Designing a nanobody against pyrroline-5-carboxylate reductase

The surface this nanobody covers on pyrroline-5-carboxylate reductase, an enzyme of proline synthesis, is mostly helical. It mixes proline and phenylalanine rings with polar side chains, including several glutamates. All structures and outcomes described here are computed predictions, not laboratory measurements.

Target sequence: MKLGFIGAGNMGGAILRGYLSSGKIQPDDVFVCGRNMEKLEKLCHELEVHGCRTITELMEACDVILLGVKPNMFPEIMPQVAEKYEKNKVLVSMAAGITIENISEFVGPDAKIIRVMPNTPAMVKEAMTSVSRNANVEDECFSQVFDIFQSIGRAEEVDEQLIHCVIGVSGSSPAYTYMYIDALAEAAVHNGMDKEQAVIFAAQSVLGAAKMVLETGVDPVQLRINVCSPGGTTIEAVNTLQEKGFTELVQSGFQAAVEKSKRMSE

Starting nanobody: QVQLQESGGGLVQPGGSLRLSCIASGRISSAALMGWFRQVPGKERTFVSGILWGSGTTYYVNSVKGRFTISRDRAKNTVYLQMNSLKPEDTAVYYCAALEWSNYRTYWGQGTQVTVSS

Co-folded model of the target and the binder:
């Protein structure tokens, strides 16, 4: 597999570095192009991957092409991609607001297109990535691309229609989680704990709780119940949060992200 | 908001020429791609030609290179498609589009029919 990156910014770079570090692809099979030639040359030298001066050069060399640029670059990029697209190539897009249909209008109805929605914990190999394909992507081809995103965390196939829900639940939720961590840490500081230490305690507790959900498969409500001893401190905190509307508050944030995502696709 | 109005479609014999025009109402950003897509009944709409509004860089699908020329007049807020050496396979509804993807918006005209037949 010859893997091409058109753009290797923060997210594209995290995917590139994560997949290379997995050992599942050799640097000699990886190609990158970007607008800033100085940054491109530095990246390619560091990772020992091939730099391409043009999108045309990259398209000619690669079988799987990751479109790692921001949405505003797509009008300039897509005509060039379309010029060299052939139906044996797979396009992988992670741009917000750009649909599979938007891309197929440039490259044709027979094109193999995969849309992904990773999140920023990819930088520490703990991403949650949704992967959506059009009808032209066969299972073997899909599995090749799916494996890339498994190297940076977890991946799940979803229908593209769920992308707004995905944005709400995993795309934006690192931000909600950082807010939660900060809230716990600030409360600990007001009760005498050092701020740096408070952040470590809060962050590790969130990590551990999330790991309990994923590794045990136990319903989060049951896990919550399991840590509440009768008459203990935990049940007092849980009752307070429920009384103050924790669930509705989180769901309202989720819904705001979903509504914004829908407006971006109008 | 951008509104697009196409004109210049019609019936023409093979080898003939037509000039399509698209007037935009509203501001077109320098990063936008303005262009033409076409649709044959029962098939998906596909890219034909585009021009980056700010730089004037032009793009063409291979099937129209050398036959079609896209241009713009920024003062009139208008994009043009000069179609020469027309073939029956160019028969389609031609849509003007403004791809304002920095704002996650695509604006479409209502389409103009181009028919190439003897």
């Amino acid at each position: 597999m010859k893997l091409g990156f058109i753009g290797a910014g923060n997210m594209g770079g995290a995917i590139l570095r994560g997949y290379l570090s997995s050992g599942k692809i050799q640097p000699d099979d990886v190609f990158v192009c970007g607008r800033n030639m100085e940054k491109l040359e530095k990246l390619c030298h560091e990772l020992e991957v091939h730099g391409c001066r043009t999108i045309t050069e990259l398209m000619e060399a690669c079988d799987v092409i990751l479109l790692g640029v921001k949405p505003n670059m797509f009008p300039e990029i897509m005509p060039q991609v379309a010029e060299k697209y052939e139906k044996n190539k797979v396009l992988v897009s992670m741009a917000a607001g750009i649909t599979i249909e938007n891309i197929s209008e440039f490259v044709g109805p027979d094109a193999k297109i995969i849309r992904v929605m990773p999140n920023t914990p990819a930088m520490v190999k703990e991403a949650m990535t949704s992967v959506s394909r059009n009808a032209n992507v066969e299972d073997e081809c899909f599995s090749q691309v799916f494996d890339i995103f498994q190297s940076i965390g977890r991946a799940e196939e979803v229908d593209e229609q769920l992308i707004h829900c995905v944005i709400g639940v995993s795309g934006s939720s690192p931000a909600y989680t950082y807010m939660y961590i900060d809230a716990l840490a600030e409360a600990a500081v007001h009760n005498g704990m050092d701020k740096e230490q408070a952040v470590i305690f809060a962050a590790q507790s969130v990590l551990g709780a999330a790991k309990m959900v994923l590794e045990t498969g136990v319903d989060p409500v049951q896990l919550r119940i399991n840590v509440c001893s009768p008459g203990g401190t935990t049940i007092e905190a849980v009752n307070t949060l429920q009384e103050k509307g924790f669930t509705e508050l989180v769901q309202s944030g989720f819904q705001a992200a979903v509504e914004k995502s829908k407006r971006m696709s109008e | 908001q951008v509104q697009l109005q196409e004109s210049g479609g019609g019936l023409v014999q093979p080898g003939g020429s037509l000039r399509l025009s698209c007037i935009a109402s509203g501001r077109i950003s320098s990063a936008a791609l303005m262009g033409w897509f076409r649709q044959v009944p029962g098939k998906e709409r596909t890219f034909v030609s585009g021009i980056l509004w700010g730089s004037g860089t032009t793009y063409y699908v291979n099937s129209v290179k050398g036959r079609f020329t896209i241009s713009r007049d920024r003062a009139k807020n208008t994009v043009y498609l000069q179609m020469n050496s027309l073939k029956p396979e160019d028969t389609a509804v031609y849509y003007c589009a403004a791809l304002e993807w920095s704002n996650y918006r695509t604006y479409w005209g209502q389409g103009t029919q181009v028919t190439v037949s003897s």

Numbering runs sequentially along each chain, with no antibody scheme. Each candidate changes the best nanobody so far, called the working design. Changed residues always belong to the binder, and the residues they touch belong to the target.

The first candidate changes Tyr59 to Gln in CDR2 and Trp101 to Pro in CDR3. The tyrosine rests on target Pro79 and Gln80, while the tryptophan meets Phe74, Pro75, Ile98, Asn102 and Phe106. Predicted affinity falls sharply. No reliable binding arrangement emerges, perhaps because two aromatic surfaces disappear together.

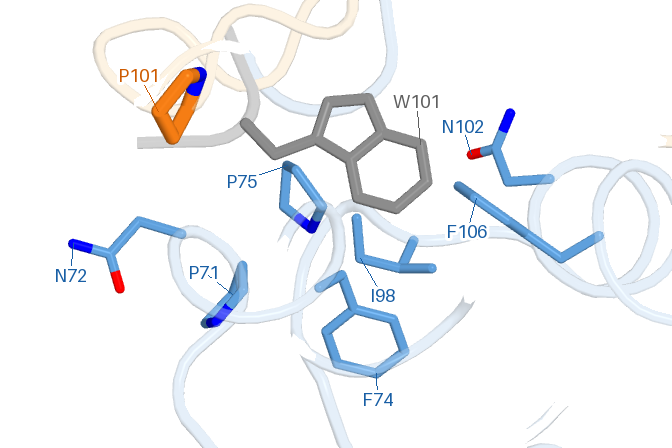
Trp101 to Pro near target Phe74, Pro75 and Phe106, with the old side chain gray, the new one orange and target residues blue. Dashes in these pictures mark polar contacts in a single prediction; a bond that most other predictions lack is treated as absent in the text.

Next come Ser102 to Pro and Tyr104 to Phe, both in CDR3. The serine grazes target Asn72, and the tyrosine contacts Pro71 and Met264. The result is a large predicted loss. The nanobody cannot be placed with confidence, and either a constrained backbone or a missing hydroxyl could be responsible.

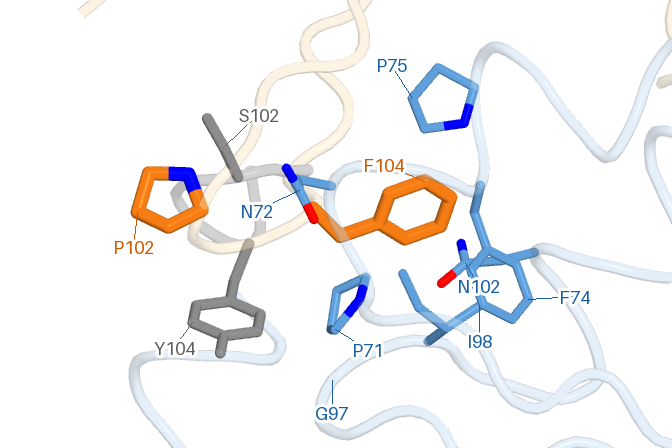
Ser102 to Pro and Tyr104 to Phe, overlaid on the earlier pose near target Pro71 and Asn72.

The third candidate changes Leu52 to Phe, where CDR2 touches target Glu76, and Ser102 to Asn, beside Asn72. Predicted affinity falls steeply. Both side chains grow, but without a trustworthy structure, crowding is only a guess.

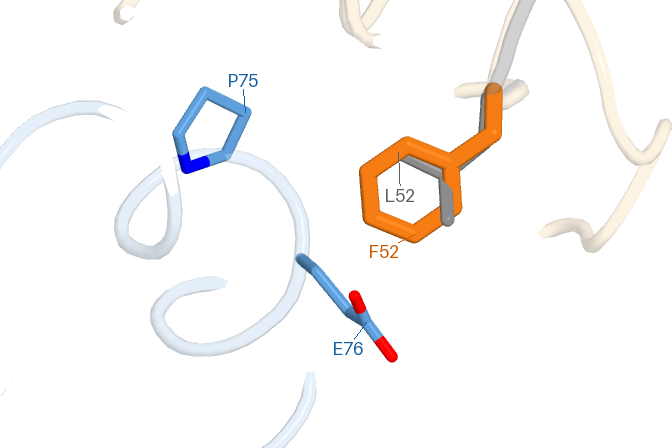
Leu52 to Phe, overlaid on the earlier pose near target Pro75 and Glu76.

The fourth pairs Leu52 to Gln, at the contact with target Glu76, with Trp101 to Pro, at the patch around Phe74 and Phe106. Predicted affinity rises, and this becomes the working design. Gln52 hydrogen-bonds to the backbone of target Pro75, and Pro101 sits against Asn72 and Pro75. Binder Leu33, Phe47 and Tyr59 add contacts, although Lys65 loses its salt bridge to target Glu83 and Glu44 leaves target Pro109. An amide may suit this polar edge better than leucine, but neither change is tested alone.

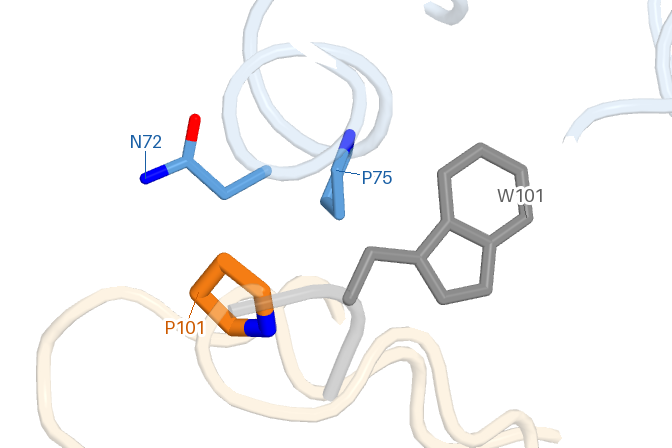
Trp101 to Pro near target Asn72 and Pro75, with the old binder overlaid on the new pose.

The fifth candidate combines Tyr59 to Gln with Tyr104 to Phe. The former tyrosine now touches target Pro79, Gln80 and Glu83, the latter Pro71 and Met264. A large predicted loss follows, with no dependable structure to show which change matters.

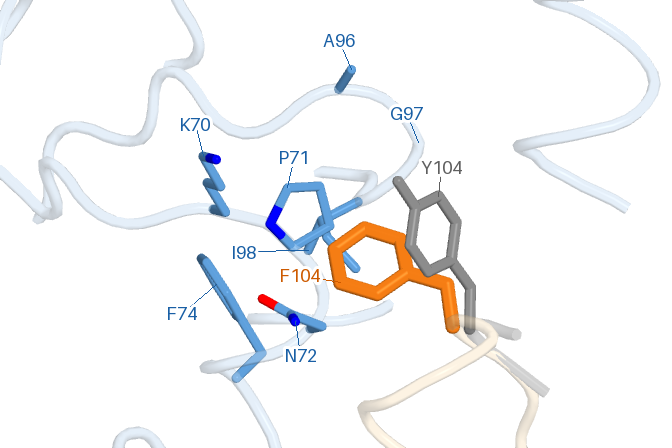
Tyr104 to Phe, overlaid on the earlier pose near target Pro71, Phe74 and Ile98.

In the sixth, Tyr59 to Gln, at the same contacts, accompanies Glu100 to Pro, at a CDR3 position with no lasting target partner. Predicted affinity falls a long way. The placement is uncertain, so contacts offer no explanation.

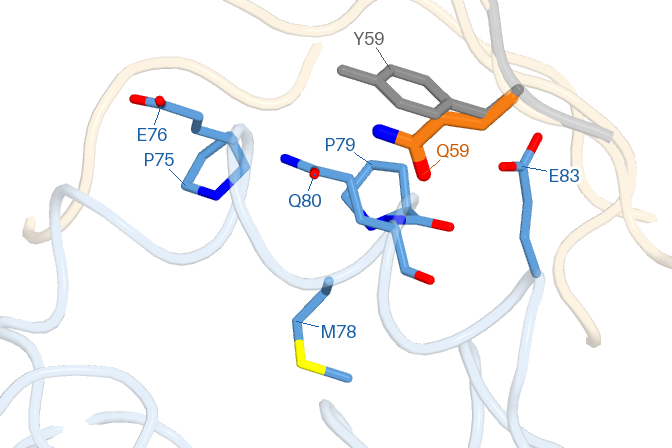
Tyr59 to Gln, overlaid on the earlier pose near target Pro79, Gln80 and Glu83.

The seventh changes Gln52 to Phe and Pro101 to Tyr. The glutamine bonds to the backbone of target Pro75, and the proline touches Asn72 and Pro75. The predicted loss is large, and no convincing complex forms. Phenylalanine cannot supply that hydrogen bond, which may contribute.

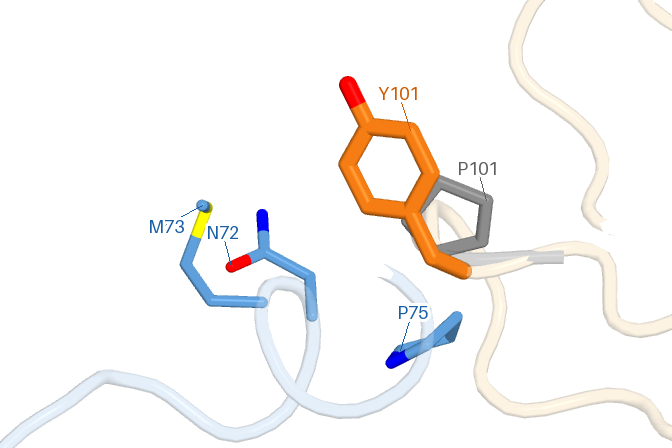
Pro101 to Tyr near target Asn72, Met73 and Pro75.

The eighth candidate changes Leu33 to Phe in CDR1 and Thr58 to Ile in CDR2. The leucine lies against target Pro75, Pro79 and Phe106, while the threonine only brushes Glu83. Predicted affinity falls sharply. The binding geometry is unresolved, though a rigid ring may fit poorly among those target rings.

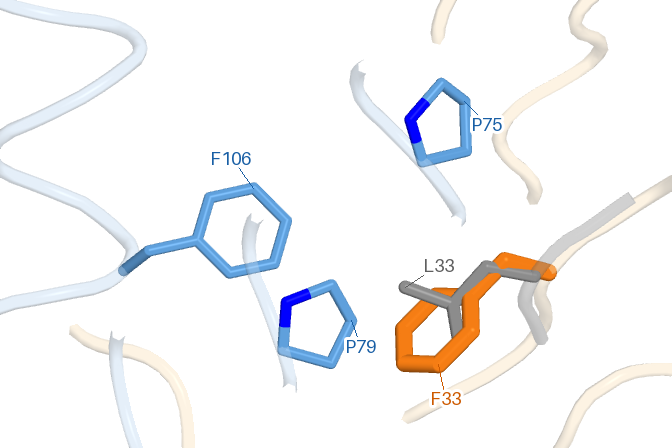
Leu33 to Phe near target Pro75, Pro79 and Phe106.

The ninth returns Pro101 to Trp, beside target Asn72 and Pro75, and changes Tyr104 to Phe, beside Pro71 and Met264. This brings a large predicted loss and no secure placement. Every candidate with Phe104 has lost so far, but always alongside another change.

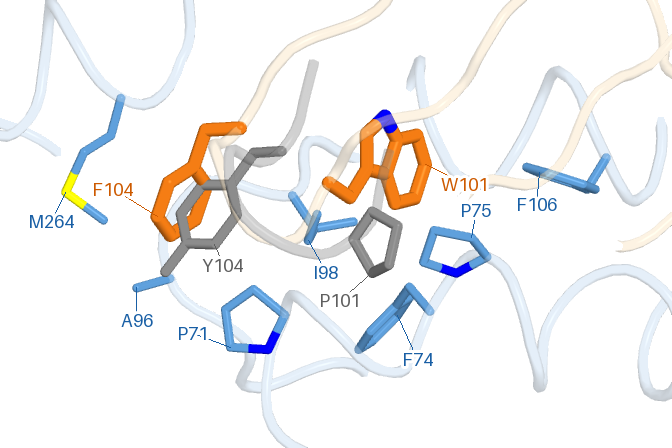
Pro101 to Trp and Tyr104 to Phe near target Pro71, Pro75 and Met264.

The tenth changes Leu33 to Glu and, in CDR3, Leu99 to Ile. Both leucines touch target Pro75 and Phe106, and Leu33 also reaches Pro79. Predicted affinity falls heavily. No reliable complex results; the cost of burying a charge against nonpolar rings is a plausible cause.

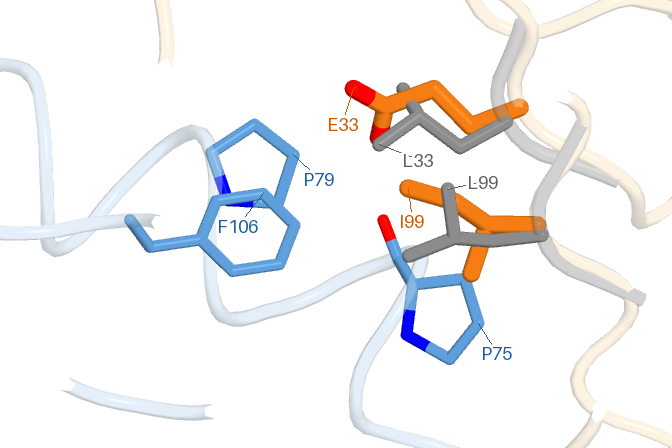
Leu33 to Glu and Leu99 to Ile, overlaid on the earlier pose near target Pro75, Pro79 and Phe106.

The eleventh candidate changes only Glu100 to Pro, replacing a residue without a steady target contact. The outcome is a large predicted loss, with the nanobody's position left uncertain. The effect is probably indirect, through the shape of this version of CDR3.

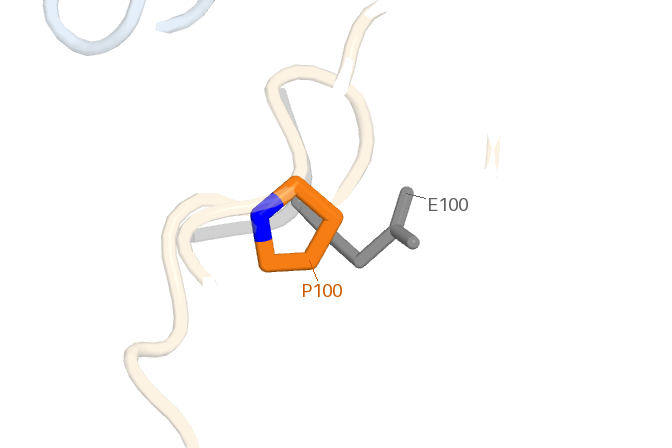
Glu100 to Pro, overlaid on the earlier pose.

The twelfth combines Ser30 to Asp in CDR1, Tyr59 to Gln, Glu100 to Pro and Tyr104 to Trp. Ser30 and Glu100 lack steady partners; Tyr59 touches target Pro79, Gln80 and Glu83, and Tyr104 touches Pro71 and Met264. There is a predicted gain, and all four changes enter the working design. Gln59 keeps the tyrosine's partners, Trp104 meets target Ile98, Pro100 grazes Pro75, and Asp30 stays free. Binder Lys65 regains its salt bridge. Pro100, costly alone, is accepted here, which suggests that its effect depends on the surrounding sequence.

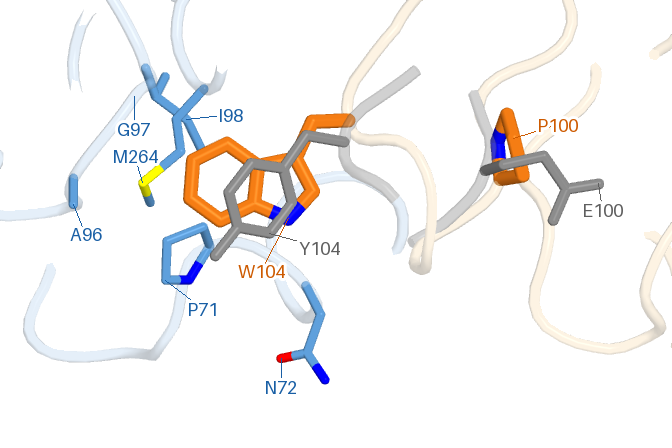
Tyr104 to Trp and Glu100 to Pro, with target Pro71, Ile98 and Met264.

The thirteenth changes Trp104 to Phe, at the contact with target Ile98. Predicted affinity falls steeply. Phe104 holds no steady contact, so the position may need the longer reach or the polar group that tryptophan and tyrosine both offer.

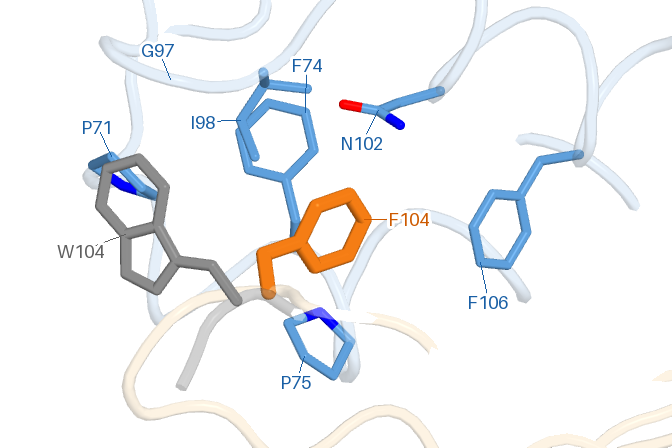
Trp104 to Phe near target Pro71, Phe74 and Ile98.

The fourteenth candidate changes Leu99 to Ile, against target Pro75 and Phe106. Predicted affinity is essentially unchanged, and the working design keeps leucine. Isoleucine touches the same partners, so either isomer seems to provide enough nonpolar surface.

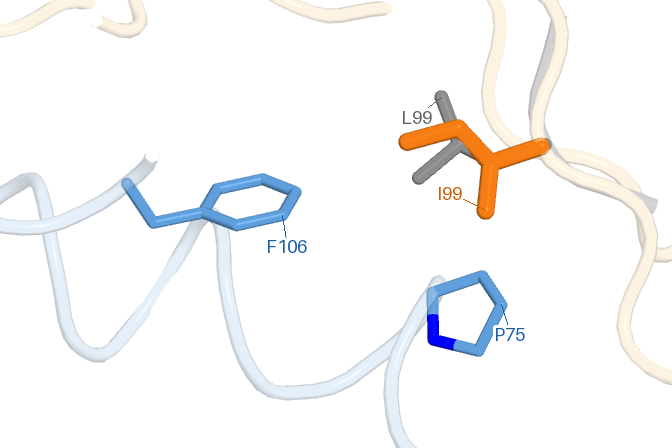
Leu99 to Ile near target Pro75 and Phe106.

The fifteenth returns Gln59 to Tyr and Pro101 to Trp. The glutamine touches target Pro79, Gln80 and Glu83, and the proline touches Asn72. A predicted loss results. Tyr59 keeps those partners, but Trp101 only skims Asn72, and binder Lys65 loses its salt bridge. The altered loop apparently no longer gives Trp101 its original seat, though either change could be at fault.

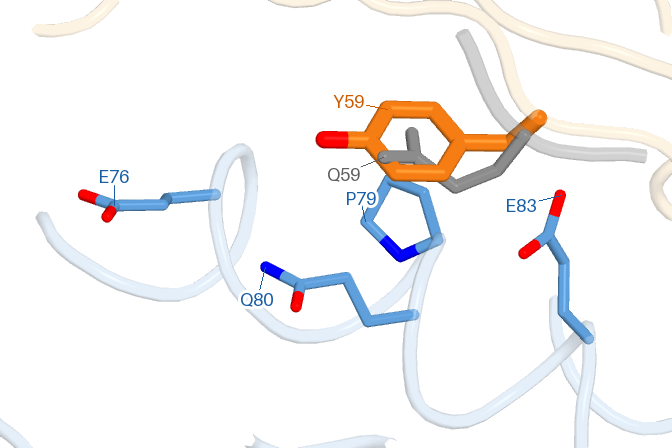
Gln59 to Tyr near target Pro79, Gln80 and Glu83.

The sixteenth changes Thr106 to Gly, at a CDR3 position with no steady target contact. Predicted affinity rises sharply, and the change is kept. The glycine has no partner either, but neighbouring binder Arg105 now hydrogen-bonds to the backbone of target Gly97, Met264 and Ser265, while binder Phe37 loses contact with Glu105. Glycine's backbone freedom probably lets the loop bring the arginine into place.

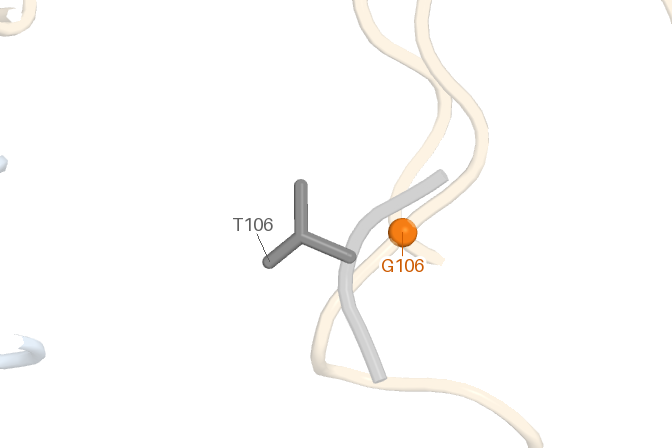
Thr106 to Gly in the binder.

This candidate is the best overall, with a large predicted gain over the start. It carries Ser30 to Asp, Leu52 to Gln, Tyr59 to Gln, Glu100 to Pro, Trp101 to Pro, Tyr104 to Trp and Thr106 to Gly.

Final nanobody: QVQLQESGGGLVQPGGSLRLSCIASGRISDAALMGWFRQVPGKERTFVSGIQWGSGTTQYVNSVKGRFTISRDRAKNTVYLQMNSLKPEDTAVYYCAALPPSNWRGYWGQGTQVTVSS

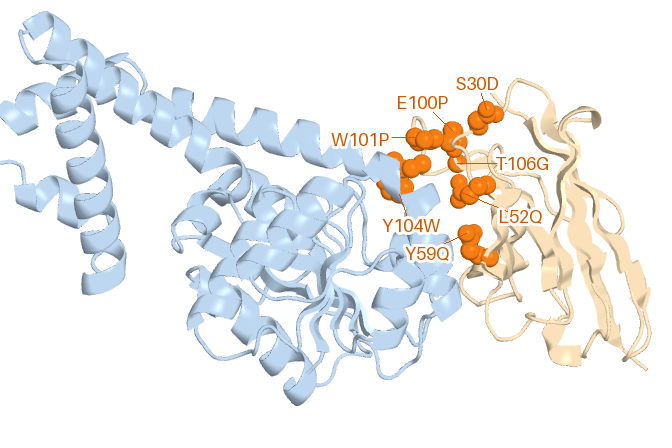
The final complex, with the target pale blue, the binder pale orange and side chains that differ from the start as orange spheres.

Against this target, the predictions favor a nonpolar centre with a polar rim. Binder Leu33, Phe37, Phe47 and Leu99 together cover target Pro75, Pro79 and Phe106, with isoleucine also accepted at 99. Tryptophan is favored at binder position 104, where it finally lies against target Pro71, Phe74, Ile98 and their neighbours. Around this centre, binder Gln52 and Arg105 bond to the target backbone, and framework Arg45 and Lys65 pair with target Glu105 and Glu83.

The predictions also favor glycine at binder position 106 and, in combination with other changes, proline at 101 and glutamine at 59. They argue against phenylalanine at 104 and against introducing Pro100 alone. Phenylalanine at 52, phenylalanine or glutamate at 33, and proline or asparagine at 102 also look unfavorable, although that evidence comes only from paired changes.